The target is a PASTA domain-containing protein from Dactylosporangium.

Target sequence: MGTMSSIRLTRVPNLAGQTPAEATAALRAAGLELGVIREIGPAGTMVVLEQSTLAMTVAPVGTRVNLLVGRR

Starting nanobody binder, numbered sequentially along its chain: QVQLVESGGGLVQAGDSLRLSCAASGLTSSIRVMGWFRQAPGREREFVASILSSGDPSYGTDSVKGRFAISRDNAKNTMYLQMNSLKPEDTAVYYCAAARRGSYGYPADYWGQGTQVTVSS

In silico complex, binder last:
Amino acid sequence: MGTMSSIRLTRVPNLAGQTPAEATAALRAAGLELGVIREIGPAGTMVVLEQSTLAMTVAPVGTRVNLLVGRR
Amino acid sequence: QVQLVESGGGLVQAGDSLRLSCAASGLTSSIRVMGWFRQAPGREREFVASILSSGDPSYGTDSVKGRFAISRDNAKNTMYLQMNSLKPEDTAVYYCAAARRGSYGYPADYWGQGTQVTVSS
């Protein structure tokens, strides 16, 4: 008999201001996955402006987090 | 300040559909990300779905993704959650949440009061 388990949950990290590479690493460390990245604005060094699953909230393990990235 | 008000909850039978609405009022031009969370008795409030300012949706589990659809009408400052093929395990209080540009998604700046969804078998 397995444990009395339920949906596995994790706390979503704050990704704002991180590069896409840093955000990807932070997501994986939290048991989450990178979803869709949409870029806005002029080309250049891109950082996370928005994350689809809000920081410090609880989400199921494996949730794909979409990012809006752009220049700061 | 921003105020969020949920509506559309209720008691339904398994297999039914409901559409939740979250109306935002106040300084709504600062809102970047909106989302839905739910809390069943004895459980932590958990992510259900969200939508970026770009209109890109995200969903918490595969079960939700196949049955729920989030949308956002920026002109009306209203977010919707279409919930189809409802199951008893979807029973929870559903909360909308919003985050401003300055918060960088940390933490949600505003929460609604919640709307009860009850799905009987």

Every structure and binding outcome described here is computed, not measured.

Q: Does methionine in place of Leu52 make this nanobody a weaker binder?

A: No, it is predicted to be a far stronger one. In the binder's CDR2 loop, leucine rests against target Glu50, Gln51, Ser52 and Asn66. Methionine keeps these contacts and reaches target Leu67 and Leu68, while binder Asp56 settles against target Arg38. A flexible, unbranched chain may fit this surface better. This design becomes the current lead.

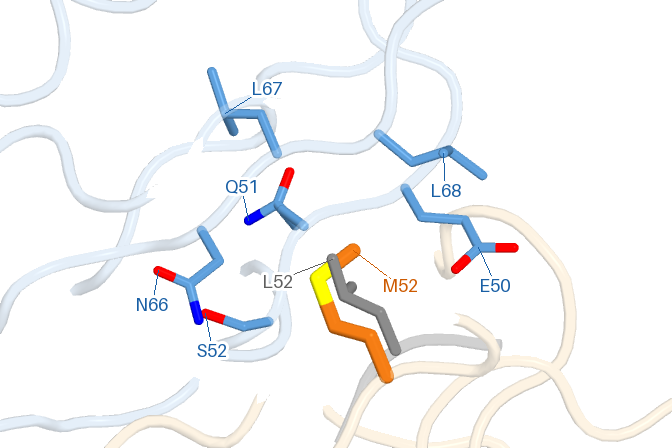
Methionine (orange) in place of binder Leu52 (gray), with target Glu50, Gln51, Ser52, Asn66, Leu67 and Leu68 in blue. Only one of the repeated predictions is pictured each time, with dashes for its possible hydrogen bonds; the description keeps to bonds found in a majority of the models.

Q: Would lysine in place of binder Arg32, with glutamate in place of Arg101, tighten or loosen the grip on the target?

A: Loosen it, by prediction. Lysine in CDR1 still touches target Glu50 but loses arginine's salt bridge to it. In CDR3, Arg101 grazes target Leu49, whereas glutamate finds no lasting partner. Losing positive charge near an acidic residue may hurt, but neither substitution is tested alone, and both are dropped.

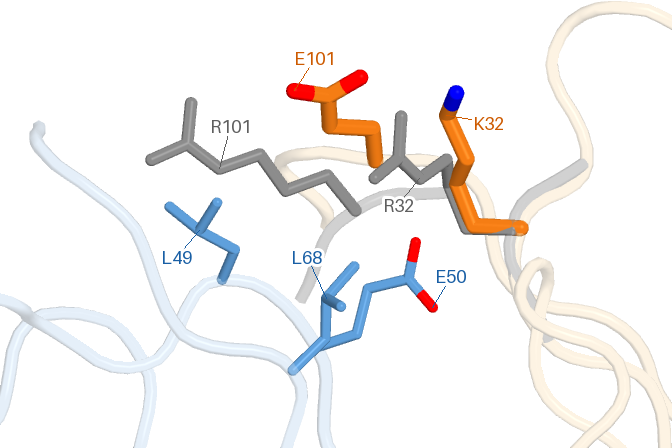
Lysine and glutamate in place of binder Arg32 and Arg101, with target Leu49, Glu50 and Leu68.

Q: Does serine in place of binder Pro57 improve binding?

A: No, the prediction is roughly neutral. This CDR2 position hydrogen-bonds to target Asn66 through its backbone, which serine also does, although binder Met52 loses touch with target Leu68. The current lead stays.

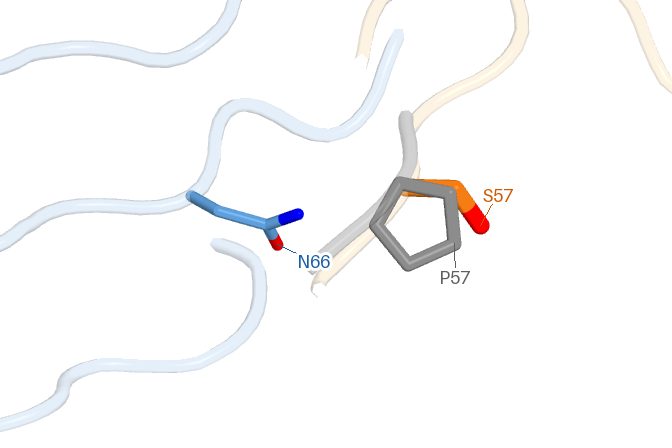
Serine in place of binder Pro57, with target Asn66.

Q: Does glutamine in place of binder Tyr106 weaken binding?

A: No, predicted binding is stronger. This CDR3 tyrosine only brushes target Ala55 and Met56, and glutamine brushes Ala55 alone, so the contacts do not explain the gain. Gln106 joins Met52 in the current lead.

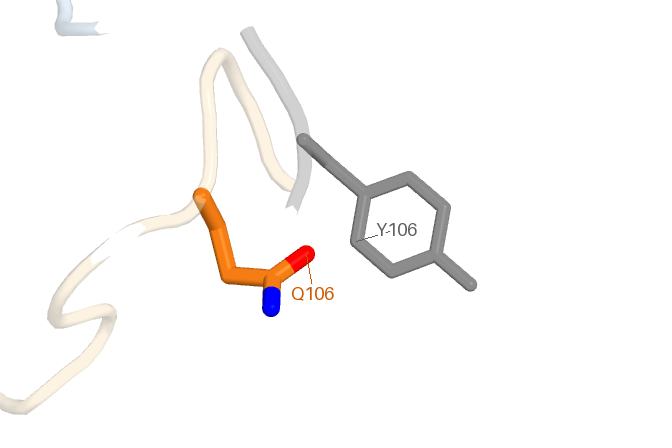
Glutamine in place of binder Tyr106, with no target residue close enough to draw.

Q: Would valine in place of binder Met52, with isoleucine in place of Tyr104, tighten or loosen the grip?

A: Loosen it greatly, in the model. Beforehand, Met52 lies against target Glu50, Gln51, Ser52, Asn66 and Leu68, and Tyr104 in CDR3 against target Ala16. Afterward, the binder cannot be placed reliably. Short, branched valine may fill methionine's space poorly, though either substitution could be responsible. Neither is kept.

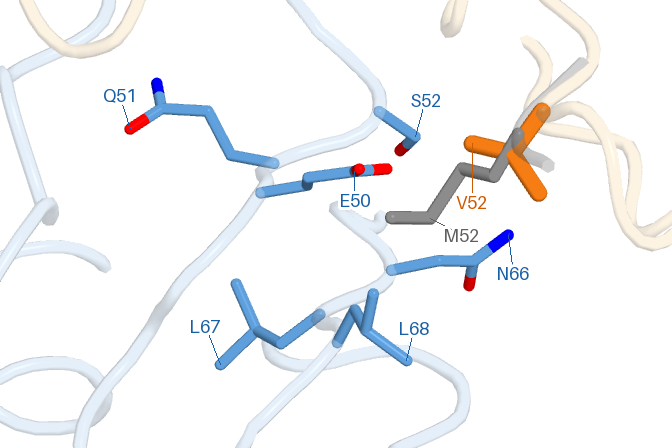
Valine in place of binder Met52, with target Glu50 to Ser52 and Asn66 to Leu68.

Q: Does phenylalanine in place of binder Met52 improve binding?

A: No, it makes predicted binding worse. The ring keeps methionine's contacts and adds target Leu67, but binder Arg32 loses its salt bridge to target Glu50, and binder Val33 leaves target Leu54. The rigid ring may displace its neighbours. Methionine stays.

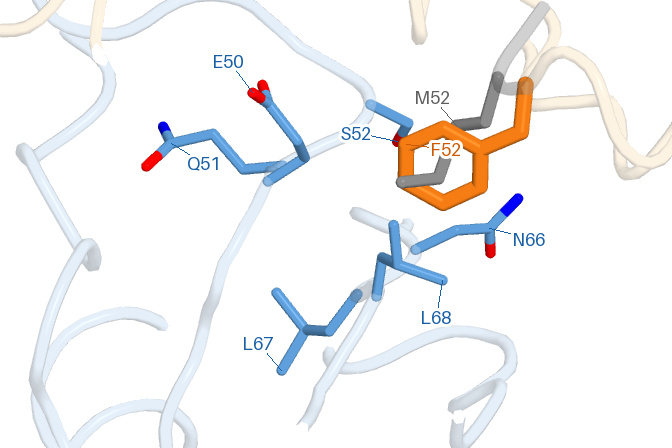
Phenylalanine in place of binder Met52, with target Glu50 to Ser52 and Asn66 to Leu68.

Q: Does methionine in place of Pro57, with serine in place of Tyr104, make the nanobody a weaker binder?

A: No, a stronger one is predicted. Met57 retains the backbone hydrogen bond to target Asn66, while Ser104 gives up tyrosine's contact with target Ala16 and finds no steady replacement. These contacts do not account for the gain, and neither substitution can take the credit alone. Both enter the current lead.

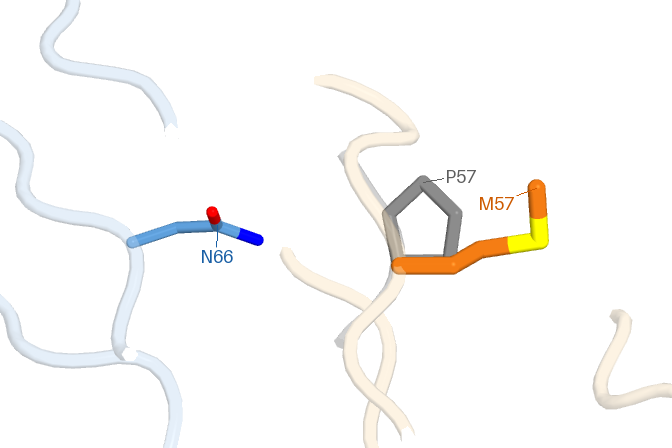
Methionine in place of binder Pro57, with target Asn66.

Q: In this new background, would phenylalanine in place of binder Met52 tighten or loosen the grip?

A: Loosen it sharply, by prediction. Methionine here sits against target Glu50, Gln51, Ser52 and Asn66, whereas phenylalanine yields no trustworthy arrangement of the complex. The ring's bulk may be to blame, and it is not kept.

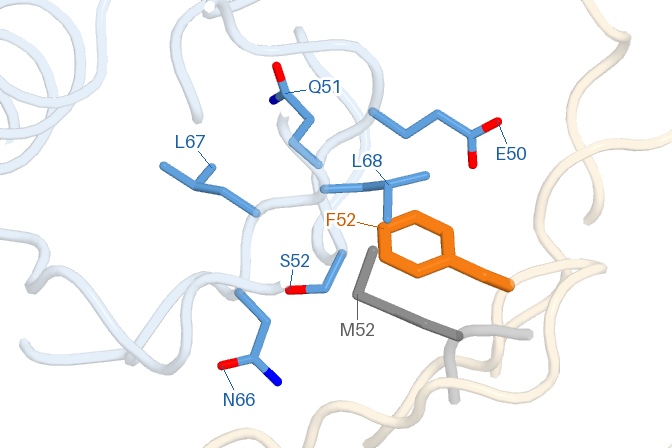
Phenylalanine in place of binder Met52, beside target Glu50 to Ser52 and Asn66 to Leu68.

Q: Does restoring leucine in place of binder Met52 improve binding?

A: No, modelled binding is far worse. Leucine keeps methionine's partners and adds target Leu67. Binder Ser53 gains hydrogen bonds to target Glu50, and binder Val33 shifts from target Ser52 to Glu50. The added contacts do not explain the loss, but the result agrees with the first design, and methionine stays.

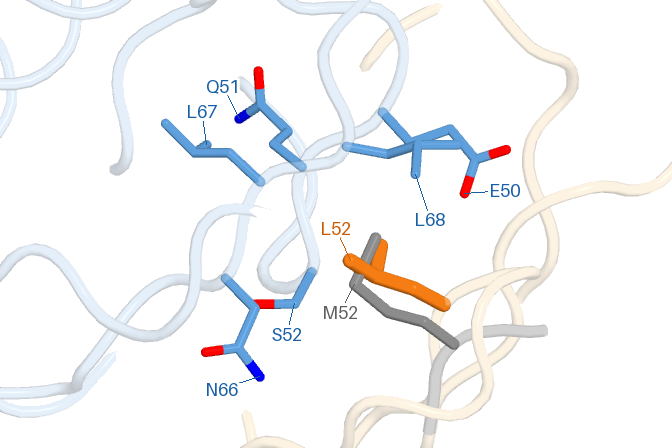
Leucine in place of binder Met52, with target Glu50 to Ser52 and Asn66 to Leu68.

Q: Does aspartate in place of binder Ser58 weaken binding?

A: Yes, predicted binding is far weaker. This CDR2 serine hydrogen-bonds to the backbone of target Arg64, and with aspartate the binder's placement becomes uncertain. A carboxylate cannot donate a hydrogen bond as a hydroxyl does, and its charge may be costly to bury. Serine stays.

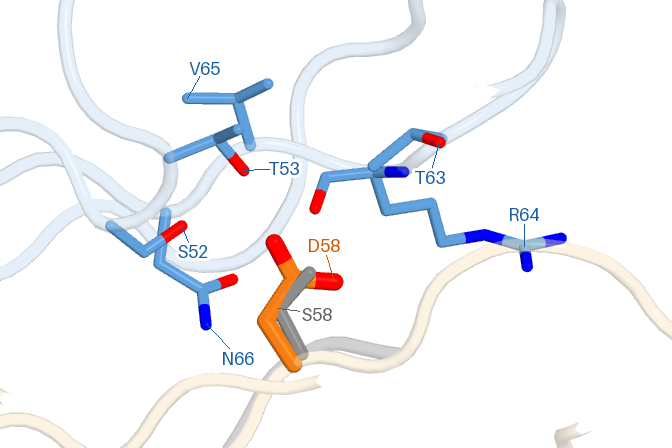
Aspartate in place of binder Ser58, overlaid on the earlier design's pose, with target Ser52, Thr53 and Thr63 to Asn66.

Q: Would leucine in place of binder Ser54 tighten or loosen the grip?

A: Loosen it greatly, in the model. This CDR2 serine just skims target Arg38, while leucine presses against it. Binder Val33 gains contact with target Glu50, and binder Met52 with target Leu67 and Leu68, but binder Glu46 loses target Leu9. The larger side chain may shift how the whole binder sits. It is dropped.

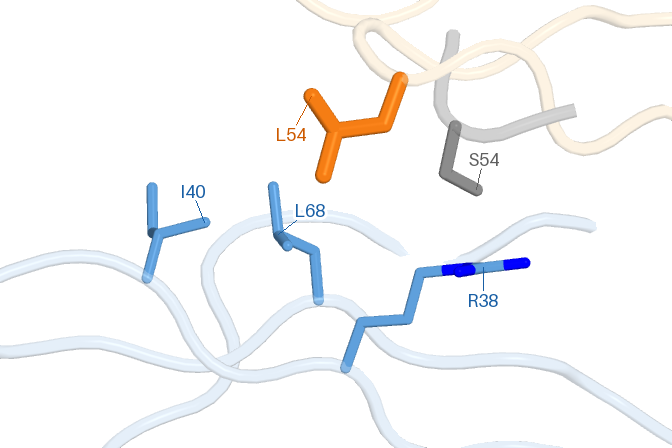
Leucine in place of binder Ser54, with target Arg38, Ile40 and Leu68.

Q: Does threonine in place of binder Ser50 improve binding?

A: No, predicted binding is far worse. This CDR2 serine hydrogen-bonds to the backbone of target Ser52, and the threonine design has no dependable docked position. Since threonine keeps the hydroxyl, its extra methyl group probably lacks room. Serine stays.

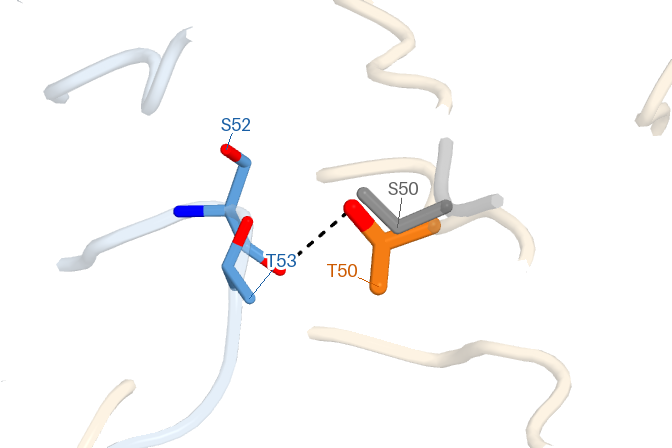
Threonine in place of binder Ser50, with target Ser52 and Thr53.

Q: Does tryptophan in place of binder Tyr59 weaken binding?

A: No, predicted binding is about unchanged. Either ring at this CDR2 position only grazes target Thr63, so its size seems to matter little. The current lead keeps tyrosine.

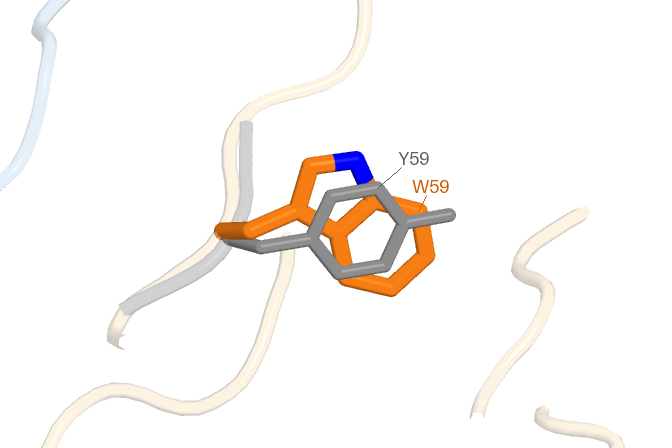
Tryptophan in place of binder Tyr59, with no target residue near enough to show.

Q: Would histidine in place of binder Met52 tighten or loosen the grip?

A: It is expected to loosen it greatly. Histidine trades packing against target Glu50, Gln51, Ser52 and Asn66 for a hydrogen bond to Glu50, and binder Val33 loses target Ser52. A polar link apparently cannot replace methionine's broad fit, and histidine is dropped.

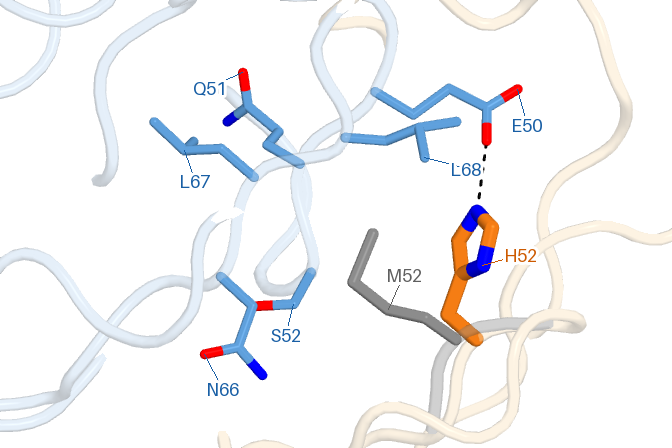
Histidine in place of binder Met52, with target Glu50 to Ser52 and Asn66 to Leu68.

Q: Does aspartate in place of binder Ser54 improve binding?

A: No, computed binding is far worse. Serine's faint touch on target Arg38 becomes a salt bridge, but Glu44 in the binder's framework loses its own bridge to target Arg11. As with leucine here, a local gain accompanies a distant loss, suggesting that the binder shifts. Serine stays.

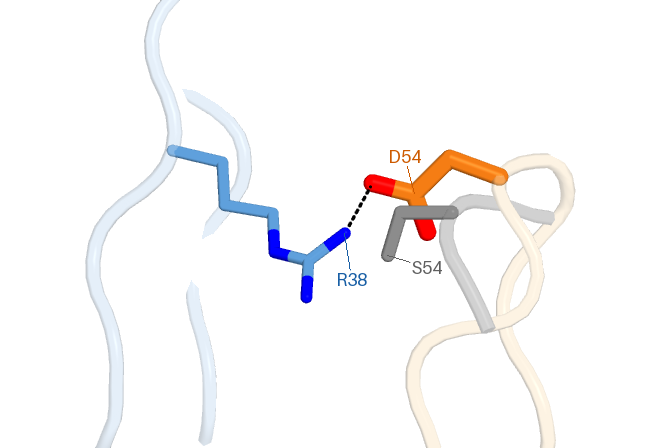
Aspartate in place of binder Ser54, with target Arg38.

Q: Does phenylalanine in place of Met52, with tyrosine in place of Gln106, make the nanobody a weaker binder?

A: Yes, far weaker by prediction. Phenylalanine keeps target Gln51, Ser52 and Asn66 but loses Glu50. Tyrosine brushes target Ala55, where glutamine now has no steady contact. Both residues fare worse in earlier single comparisons, so both may contribute, and neither is kept.

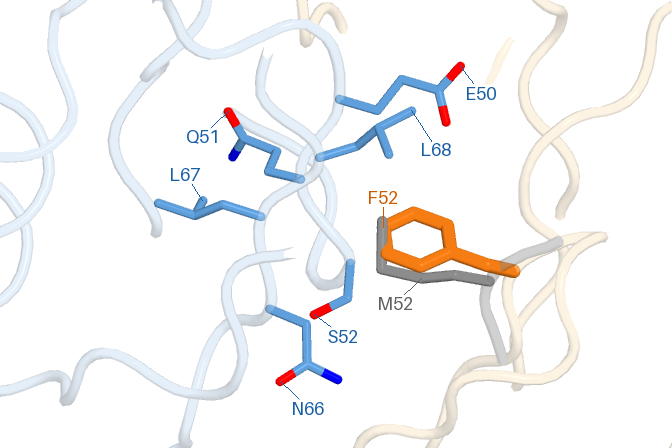
Phenylalanine in place of binder Met52, near target Glu50 to Ser52 and Asn66 to Leu68.

Q: Would phenylalanine in place of binder Met52, with leucine in place of Ser54, tighten or loosen the grip?

A: Loosen it sharply, in the model. The ring adds target Leu67 and Leu68, and leucine leans on target Arg38, but binder Lys65 comes near target Arg64, where like charges may repel. Each substitution is also unfavorable alone, and the current lead stays.

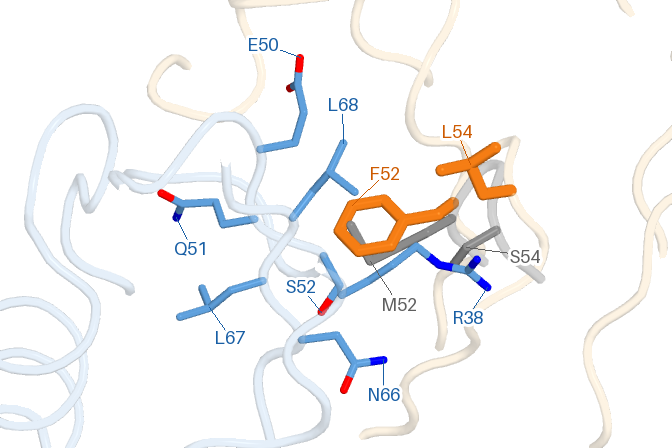
Phenylalanine and leucine in place of binder Met52 and Ser54, with target Arg38, Glu50 to Ser52 and Asn66 to Leu68.

Q: Does phenylalanine in place of binder Tyr59 improve binding?

A: No, it is predicted to be roughly neutral. The light contact with target Thr63 persists, suggesting that tyrosine's hydroxyl adds little. The substitution is not carried forward.

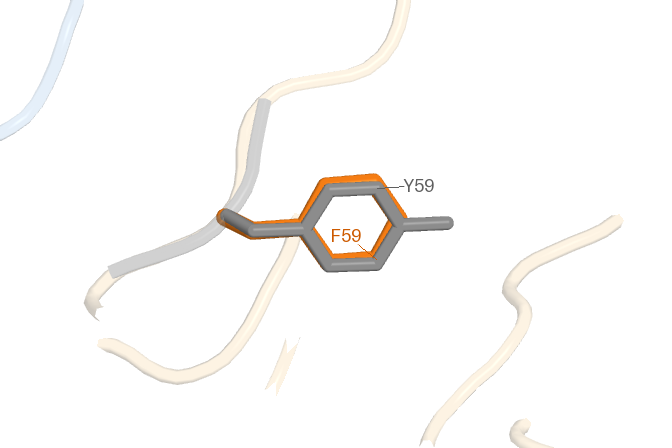
Phenylalanine in place of binder Tyr59, with no target residue close enough to draw.

Q: Does phenylalanine in place of binder Met52, with proline in place of Met57, weaken binding?

A: Yes, predicted binding is far weaker. Phenylalanine adds target Leu67 to methionine's contacts, and proline keeps the backbone hydrogen bond to target Asn66. The contacts leave the loss unexplained, though it matches the other Phe52 designs. Neither substitution is kept.

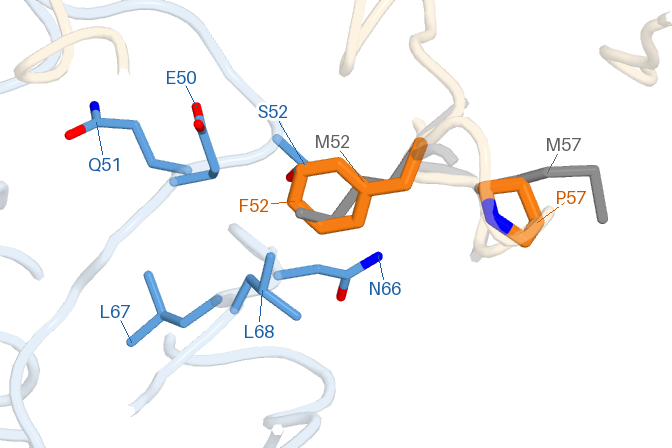
Phenylalanine and proline in place of binder Met52 and Met57, with target Glu50 to Ser52 and Asn66 to Leu68.

The best design overall carries Met52, Met57, Ser104 and Gln106. Its interface is modelled with confidence, and it is predicted to bind far better than the starting nanobody.

Final sequence: QVQLVESGGGLVQAGDSLRLSCAASGLTSSIRVMGWFRQAPGREREFVASIMSSGDMSYGTDSVKGRFAISRDNAKNTMYLQMNSLKPEDTAVYYCAAARRGSSGQPADYWGQGTQVTVSS

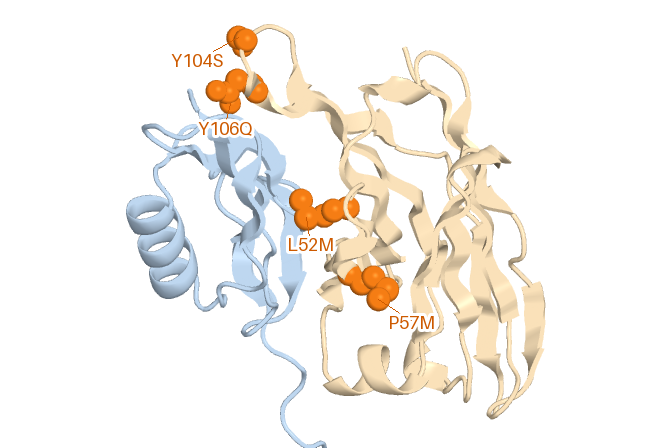
The final complex, with the target pale blue, the binder pale orange and the side chains that differ from the start as orange spheres.

The predictions favor a binder whose CDR2 fits closely against target Glu50 to Ser52 and Arg64 to Asn66. At binder position 52 they prefer flexible methionine to leucine, phenylalanine or histidine. At binder positions 50 and 58 they favor small serines that hydrogen-bond to the target's backbone, and at 54 a serine that leaves the salt bridge with target Arg38 to binder Asp56. Binder position 57 bonds through its backbone and accepts varied side chains, while 59 tolerates each aromatic ring tried. Glutamine is preferred to tyrosine at binder position 106, and Met57 and Ser104 are favored as a pair.

The binder's framework, untested by substitution, also carries the modelled interface. Its Phe37 rests on target Leu54 and Thr57, its Phe47 on target Thr53, Ala59 and Thr63, and its Glu44 pairs with target Arg11. Positive charge near target Glu50, which binder Arg101 bridges in the final design, appears worth keeping. The predictions argue against enlarging or charging the binder's serines at 50, 54 and 58, and against assuming that an added contact means a better design.